# A minibinder for a Streptomyces lipoprotein

The target is a lipoprotein from Streptomyces, possibly a single domain of it.

Target sequence: MTAACAALLVATSGSAQAASWDFKNIQQNETLNEGPVIGSAKWTDAGDKLTVCDKRADGKSVAVYVVNRHGHKVLLKVRALSKGKCASGTKDLDENKTYEWWVSHGNDGDDLIKISKP

Starting minibinder: NKSDKIARKQIRKLKQIAELARKEGYSYNDFVNILERLSKKLKGKLSKKHLKEFEKEIKKAEEAWKKDD

Predicted starting complex, target first:
Amino acid sequence: MTAACAALLVATSGSAQAASWDFKNIQQNETLNEGPVIGSAKWTDAGDKLTVCDKRADGKSVAVYVVNRHGHKVLLKVRALSKGKCASGTKDLDENKTYEWWVSHGNDGDDLIKISKP
Amino acid sequence: NKSDKIARKQIRKLKQIAELARKEGYSYNDFVNILERLSKKLKGKLSKKHLKEFEKEIKKAEEAWKKDD
Repeated sequence: MTAACAALLVATSGSAQAASWDFKNIQQNETLNEGPVIGSAKWTDAGDKLTVCDKRADGKSVAVYVVNRHGHKVLLKVRALSKGKCASGTKDLDENKTYEWWVSHGNDGDDLIKISKP
Repeated sequence: NKSDKIARKQIRKLKQIAELARKEGYSYNDFVNILERLSKKLKGKLSKKHLKEFEKEIKKAEEAWKKDD
């Protein structure tokens, strides 16, 4: 029994809560592939959780929101208030459906960071 | 030239979004909605020359979507 416990601990040592996706370096003008990194976002399938972190001291928050594929309905929006702060929210999304993941940062115009299933 | 290099990267990224949306089962109208939401950020970033190139790529994408609708 001790060996099974040790093997279980080793099996979880690197990624106990692996994200379905993890966008570590969101740029200020991400769709244009330019500008400084302003934040990060990840979706964790266990718990249906969106986590957003602010990475830039520019007096603006970073929010990430998920929209249905028609673009009409924001299903969840999570806002990180300042550099070094993170925030999380949950929403029961359909794992078999594709969503759009957007970033809002001050009045820069919203930007598309990902099109994917959760 | 730096300006042209930046514009080519922008057009390439927009083409990648179109390809991804089509692979994910979007209709052409759904893709147009993405473009409309992005338009605030795109305005003033592309010259008339590069806007024509972008429009040409959108036409190619529209034809590809006709086969999937």

Every structure and binding outcome here is a computer prediction, not a measurement.

## Both helices and the connecting loop

What happens when the binder takes I17→L, Y26→L and K41→L together? I17 rests on target L112, while Y26 lies against target R69, E100 and I115 and hydrogen-bonds to E100. K41 forms a salt bridge with target D111 and hydrogen bonds around N29, D108 and G109. Computed binding drops steeply, and the starting design remains the baseline. The mutant has no reliable placement on the target. Leucine cannot make those polar bonds, a plausible cost, but no single edit can be blamed.

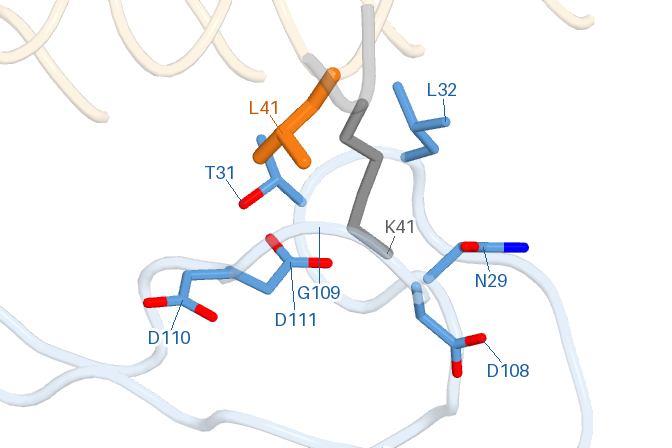
K41→L overlaid on the earlier pose near target N29, D108 and D111, with the old side chain gray, the new one orange and target residues blue. Each close-up shows one of several predicted models, with close polar atoms joined by dashes; only those that persist from model to model count as bonds in the text.

How does R37→N fare on the binder's second helix? The arginine hydrogen-bonds to the backbone of target G71 and leans on W102. Computed binding goes down, so the edit is dropped. The model cannot place this mutant with confidence; asparagine is probably too short to reach as arginine does.

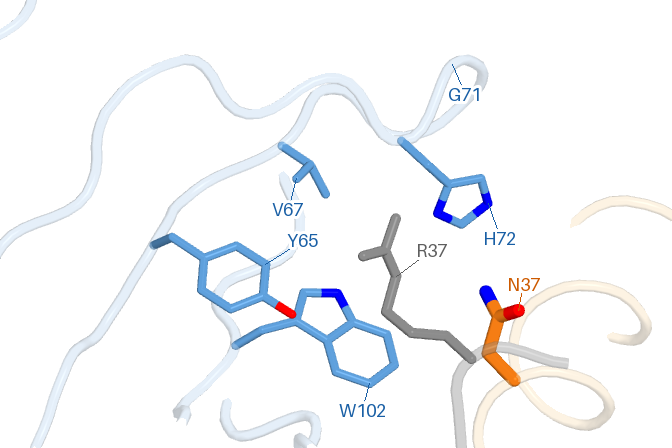
R37→N beside target G71, H72 and W102.

What does E24→A do at the end of the first helix? The glutamate hydrogen-bonds to target T98 and touches both T98 and I115. Computed binding goes up, and this mutant becomes the baseline. A24 keeps the I115 contact as the binder shifts position. Binder R12 now meets target L32 and E34, while binder R37 leaves target G71 and W102. A small nonpolar side chain may sit more easily against I115, though the gain could also come from the new pose.

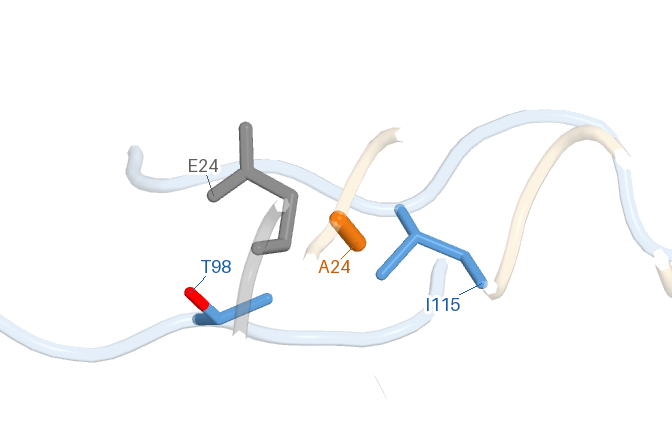
E24→A next to target T98 and I115.

What comes of combining K13→R, G25→I and R37→A? In the shifted pose, K13 bonds to target N29 and D111, the G25 backbone hydrogen-bonds to target R69, and R37 pairs with target E100. Computed binding falls sharply, and all three edits are discarded. No dependable pose emerges. Alanine cannot form the salt bridge and isoleucine may strain a turn suited to glycine, but their effects cannot be separated.

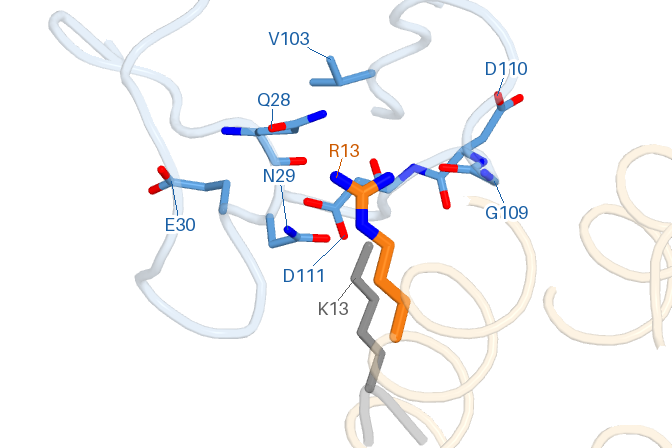
K13→R overlaid on the earlier pose, near target N29, D110 and D111.

## The helix faces and the target's acidic residues

How does the binder respond to K41→V? This second-helix lysine now hydrogen-bonds to target Y65 and forms a salt bridge with D110. The baseline stays, because computed binding goes far down. The mutant's position on the target is uncertain. Valine lacks lysine's reach and charge, and its branched shape suits helices poorly, any of which could matter.

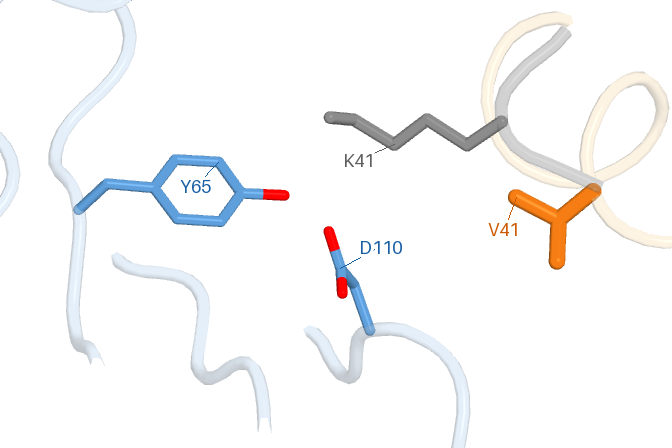
K41→V with target Y65 and D110.

What about R12→N in the first helix? R12 lies along target L32 and pairs its charge with target E34. There is a large fall in computed binding, and arginine is kept. The binder moves, leaving N12 only grazing target A3, and binder K13 loses target N29 and T31. Arginine's greasy stem and charged tip probably help fix the pose by serving a nonpolar and an acidic neighbour at once.

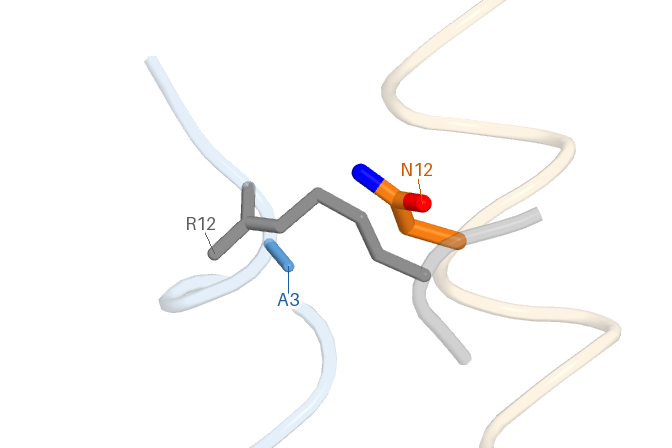
R12→N near target A3, with the old binder overlaid on the new pose.

Where does R37→S lead? The arginine's partner in the baseline is target E100, through a salt bridge. Computed binding goes down heavily, and the baseline is unchanged. S37 merely touches target H72. Binder G25 also loses its bond to target R69, and binder K41 its bridge to target D110. Together with the asparagine result, this suggests that a short, neutral side chain cannot hold this helix in place.

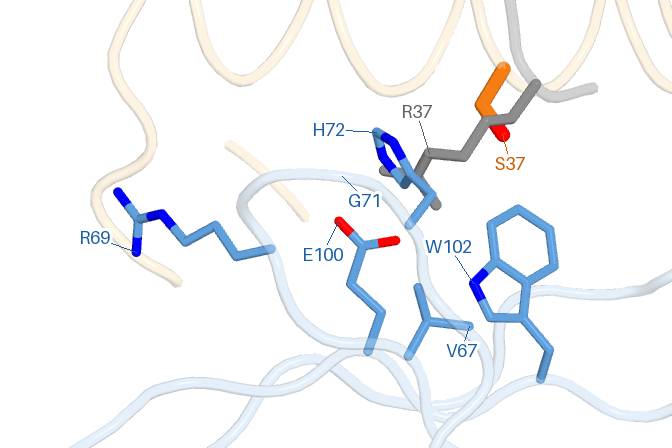
R37→S among target H72, E100 and W102.

What follows from L20→E, Y26→K and R37→Q at once? L20 covers target L112 and I115, Y26 spans target R69, E100 and I115, and R37 bridges to E100. Computed binding plunges, so none is carried forward. The model finds no convincing arrangement for the pair. Losing nonpolar cover, an aromatic ring and a salt bridge could each contribute, and this mutant cannot say which matters most.

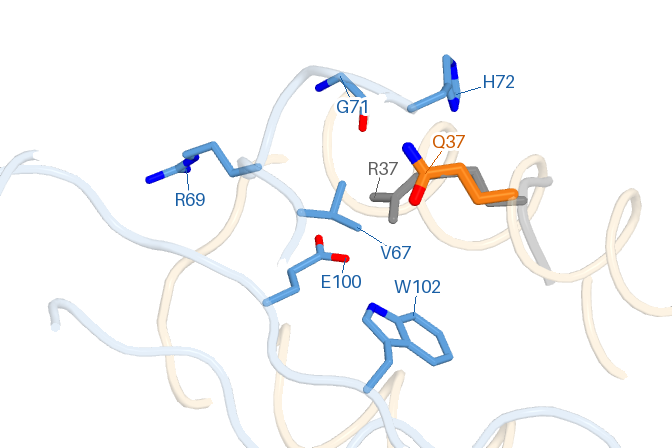
R37→Q overlaid on the earlier pose, near target R69, E100 and W102.

## The target strand at L112 and the loop at N107

What does L20→K do alone? This first-helix leucine sits against L112 and I115 on a target strand. Computed binding rises, making this the new baseline. K20 still rests on target L112 but leaves I115. Elsewhere, binder Q10, R37 and L38 pick up target G109, V67 and W102, respectively. Lysine's stem may supply enough nonpolar contact while its tip stays in water, although the contacts do not clearly explain the gain.

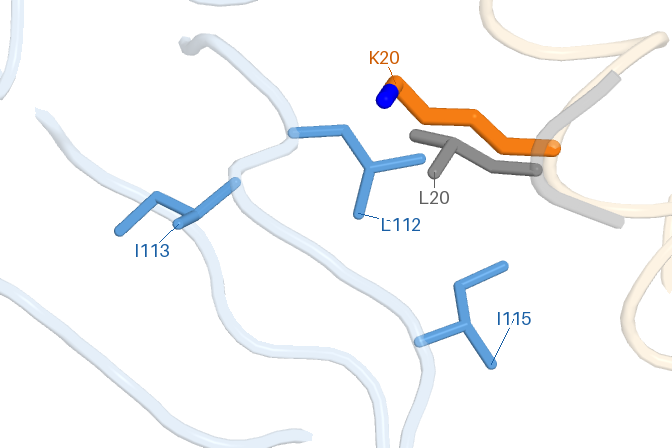
L20→K beside target L112, I113 and I115.

How does K45→F play out in the loop after the binder's second helix? K45 touches target N107 and hydrogen-bonds to it. Computed binding declines, and lysine stays. F45 still touches N107 but cannot make the hydrogen bond, and binder D30 loses a salt bridge to target R69. This polar edge of the target probably offers an aromatic ring little in return.

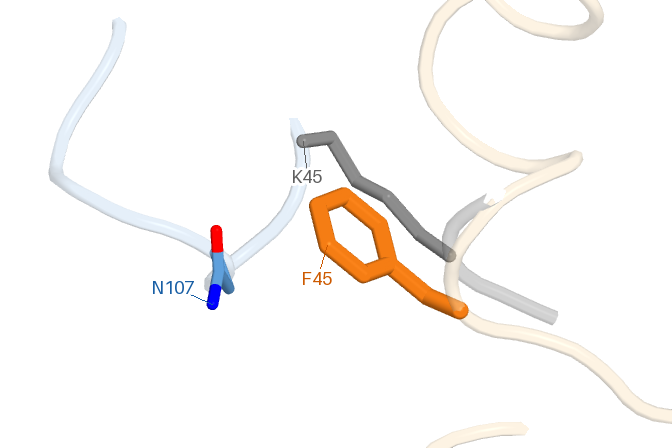
K45→F next to target N107.

Does K9→R change anything? The lysine, early in the first helix, rests against target N29. Computed binding holds about level, so the baseline keeps K9. R9 retains the N29 contact and adds a salt bridge to target D108. An exposed charge pair may gain little over the contacts both partners already make with water.

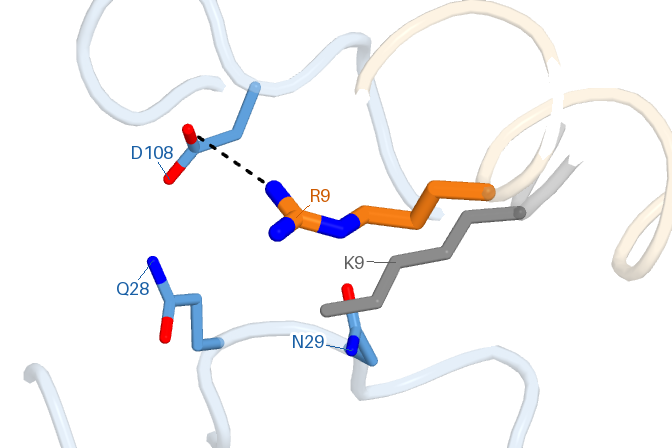
K9→R near target Q28, N29 and D108.

And if K9→R comes with K13→N and N33→D? K9 touches target N29, K13 lies on target T31 and L32 and bridges to D111, and binder N33 hydrogen-bonds to target H72. Computed binding goes up, and all three edits enter the baseline. R9 now bridges to target D111 and hydrogen-bonds to N29 and the backbone of D108 and G109. N13 bonds to target N29 and D111, while D33 hardly reaches H72. Binder K20 also gains a hydrogen bond to the backbone of target I113. The shorter N13 may make room for arginine at D111. Since K9→R alone was neutral, the other edits seem to matter, but their shares are unknown.

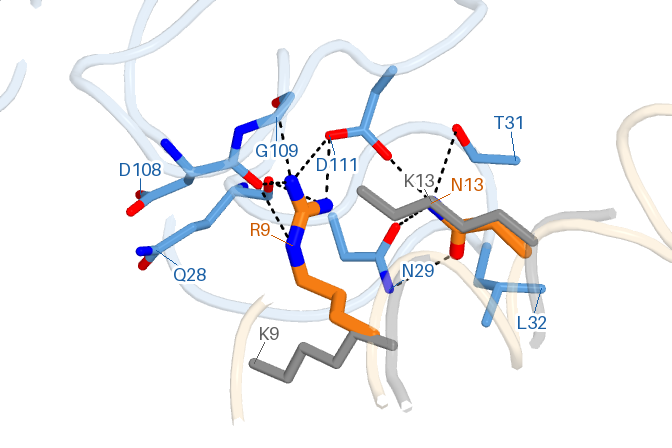
K13→N and K9→R around target N29, D108, G109 and D111.

## The rim and the centre of the interface

What is the effect of L46→V? This binder loop residue has no lasting contact with the target. Computed binding goes down, and leucine is retained. V46 makes no steady contact either, yet binder I6 loses target D108, R9 its hydrogen bond to target N29, and K41 its contact with target Y65. The effect looks indirect, perhaps through the binder's own packing.

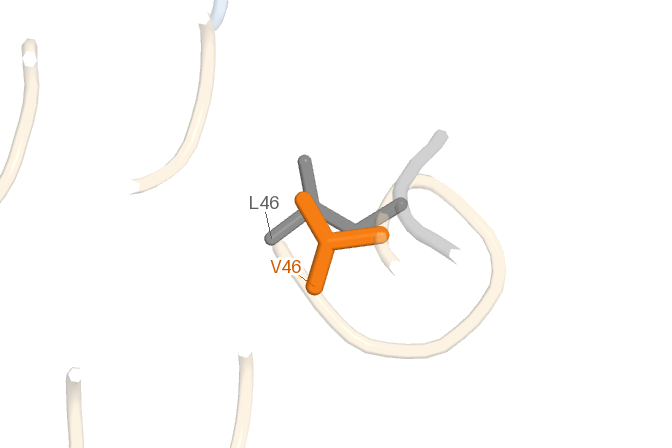
L46→V, with no target residue close enough to be drawn.

How do R12→Q, Y26→N and R37→K work together? R12 engages target L32 and E34, Y26 lies over target R69, E100 and I115, and R37 pairs with E100. The result is a steep drop in computed binding, leaving the baseline as it is. No trustworthy pose is found. Lysine preserves the charge at 37, but with the R12 salt bridge and the Y26 ring also gone, whether it could replace arginine remains open.

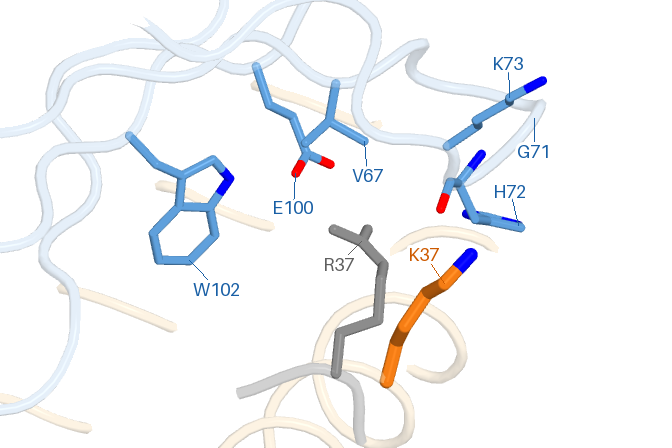
R37→K overlaid on the earlier pose, near target H72, E100 and W102.

What happens with R9→S? R9 bonds to target N29, D111 and the backbone of D108 and G109. Computed binding goes far down, so R9 stays. The binder changes position, with S9 just brushing target N33 and binder R12 coming off target L32. Serine is presumably too short to hold the acidic loop. Although arginine brought no gain over lysine alone, the design now appears to depend on a long side chain here.

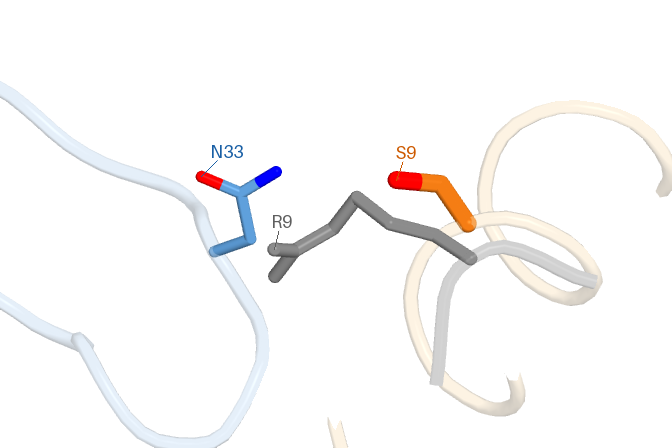
R9→S near target N33, with the old binder overlaid on the new pose.

What does K20→R bring? K20 rests on target L112 and hydrogen-bonds to the backbone of L112 and I113. Computed binding falls a long way, and the edit is not kept. R20 preserves those contacts and adds target T31, but binder R9 loses its hydrogen bonds to target N29 and G109. The bulkier tip may nudge the first helix out of position, so positive charge alone does not seem to explain lysine's advantage.

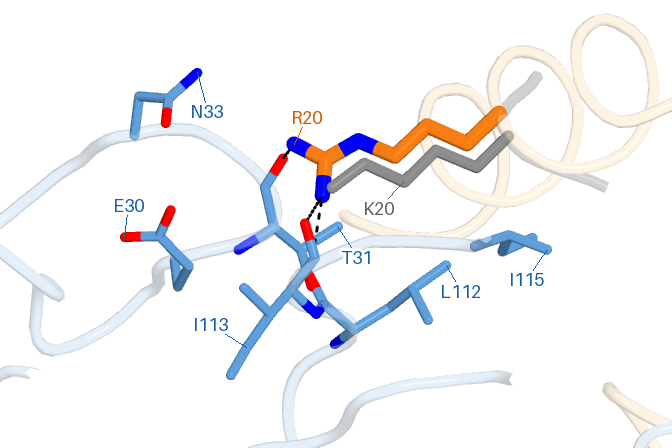
K20→R among target T31, L112 and I113.

## What the target wants from a binder

The best design carries K9→R, K13→N, L20→K, E24→A and N33→D. Its computed binding is far above that of the start, and its interface is confidently modelled.

Final sequence: NKSDKIARRQIRNLKQIAEKARKAGYSYNDFVDILERLSKKLKGKLSKKHLKEFEKEIKKAEEAWKKDD

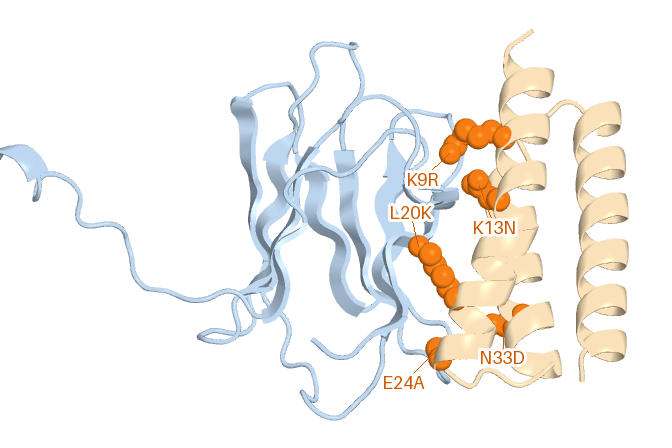
The final complex, with the target pale blue, the binder pale orange and the side chains that differ from the start as orange spheres.

The predictions favor long, positively charged binder side chains facing the target's acidic residues: R9 at the D108–D111 loop, supported by a short polar N13, R12 across L32 to E34, and R37 at E100. Along the target strand from L112 to I115, they favor lysine over leucine or arginine at binder position 20, and a small alanine over glutamate at 24.

They also favor keeping binder K41 against target Y65, K45 near target N107, and L46 despite its lack of direct contact. Binder G25 and Y26 meet target R69, and Y26 and I34 cover target E100. These look worth preserving, though G25 and Y26 were changed only alongside other edits and I34 was never varied.

The predictions disfavor short neutral side chains at binder positions 9, 12 and 37, and nonpolar replacements for the lysines at 41 and 45. An added contact is no guarantee of better computed binding, especially when it comes with losses elsewhere along the helix.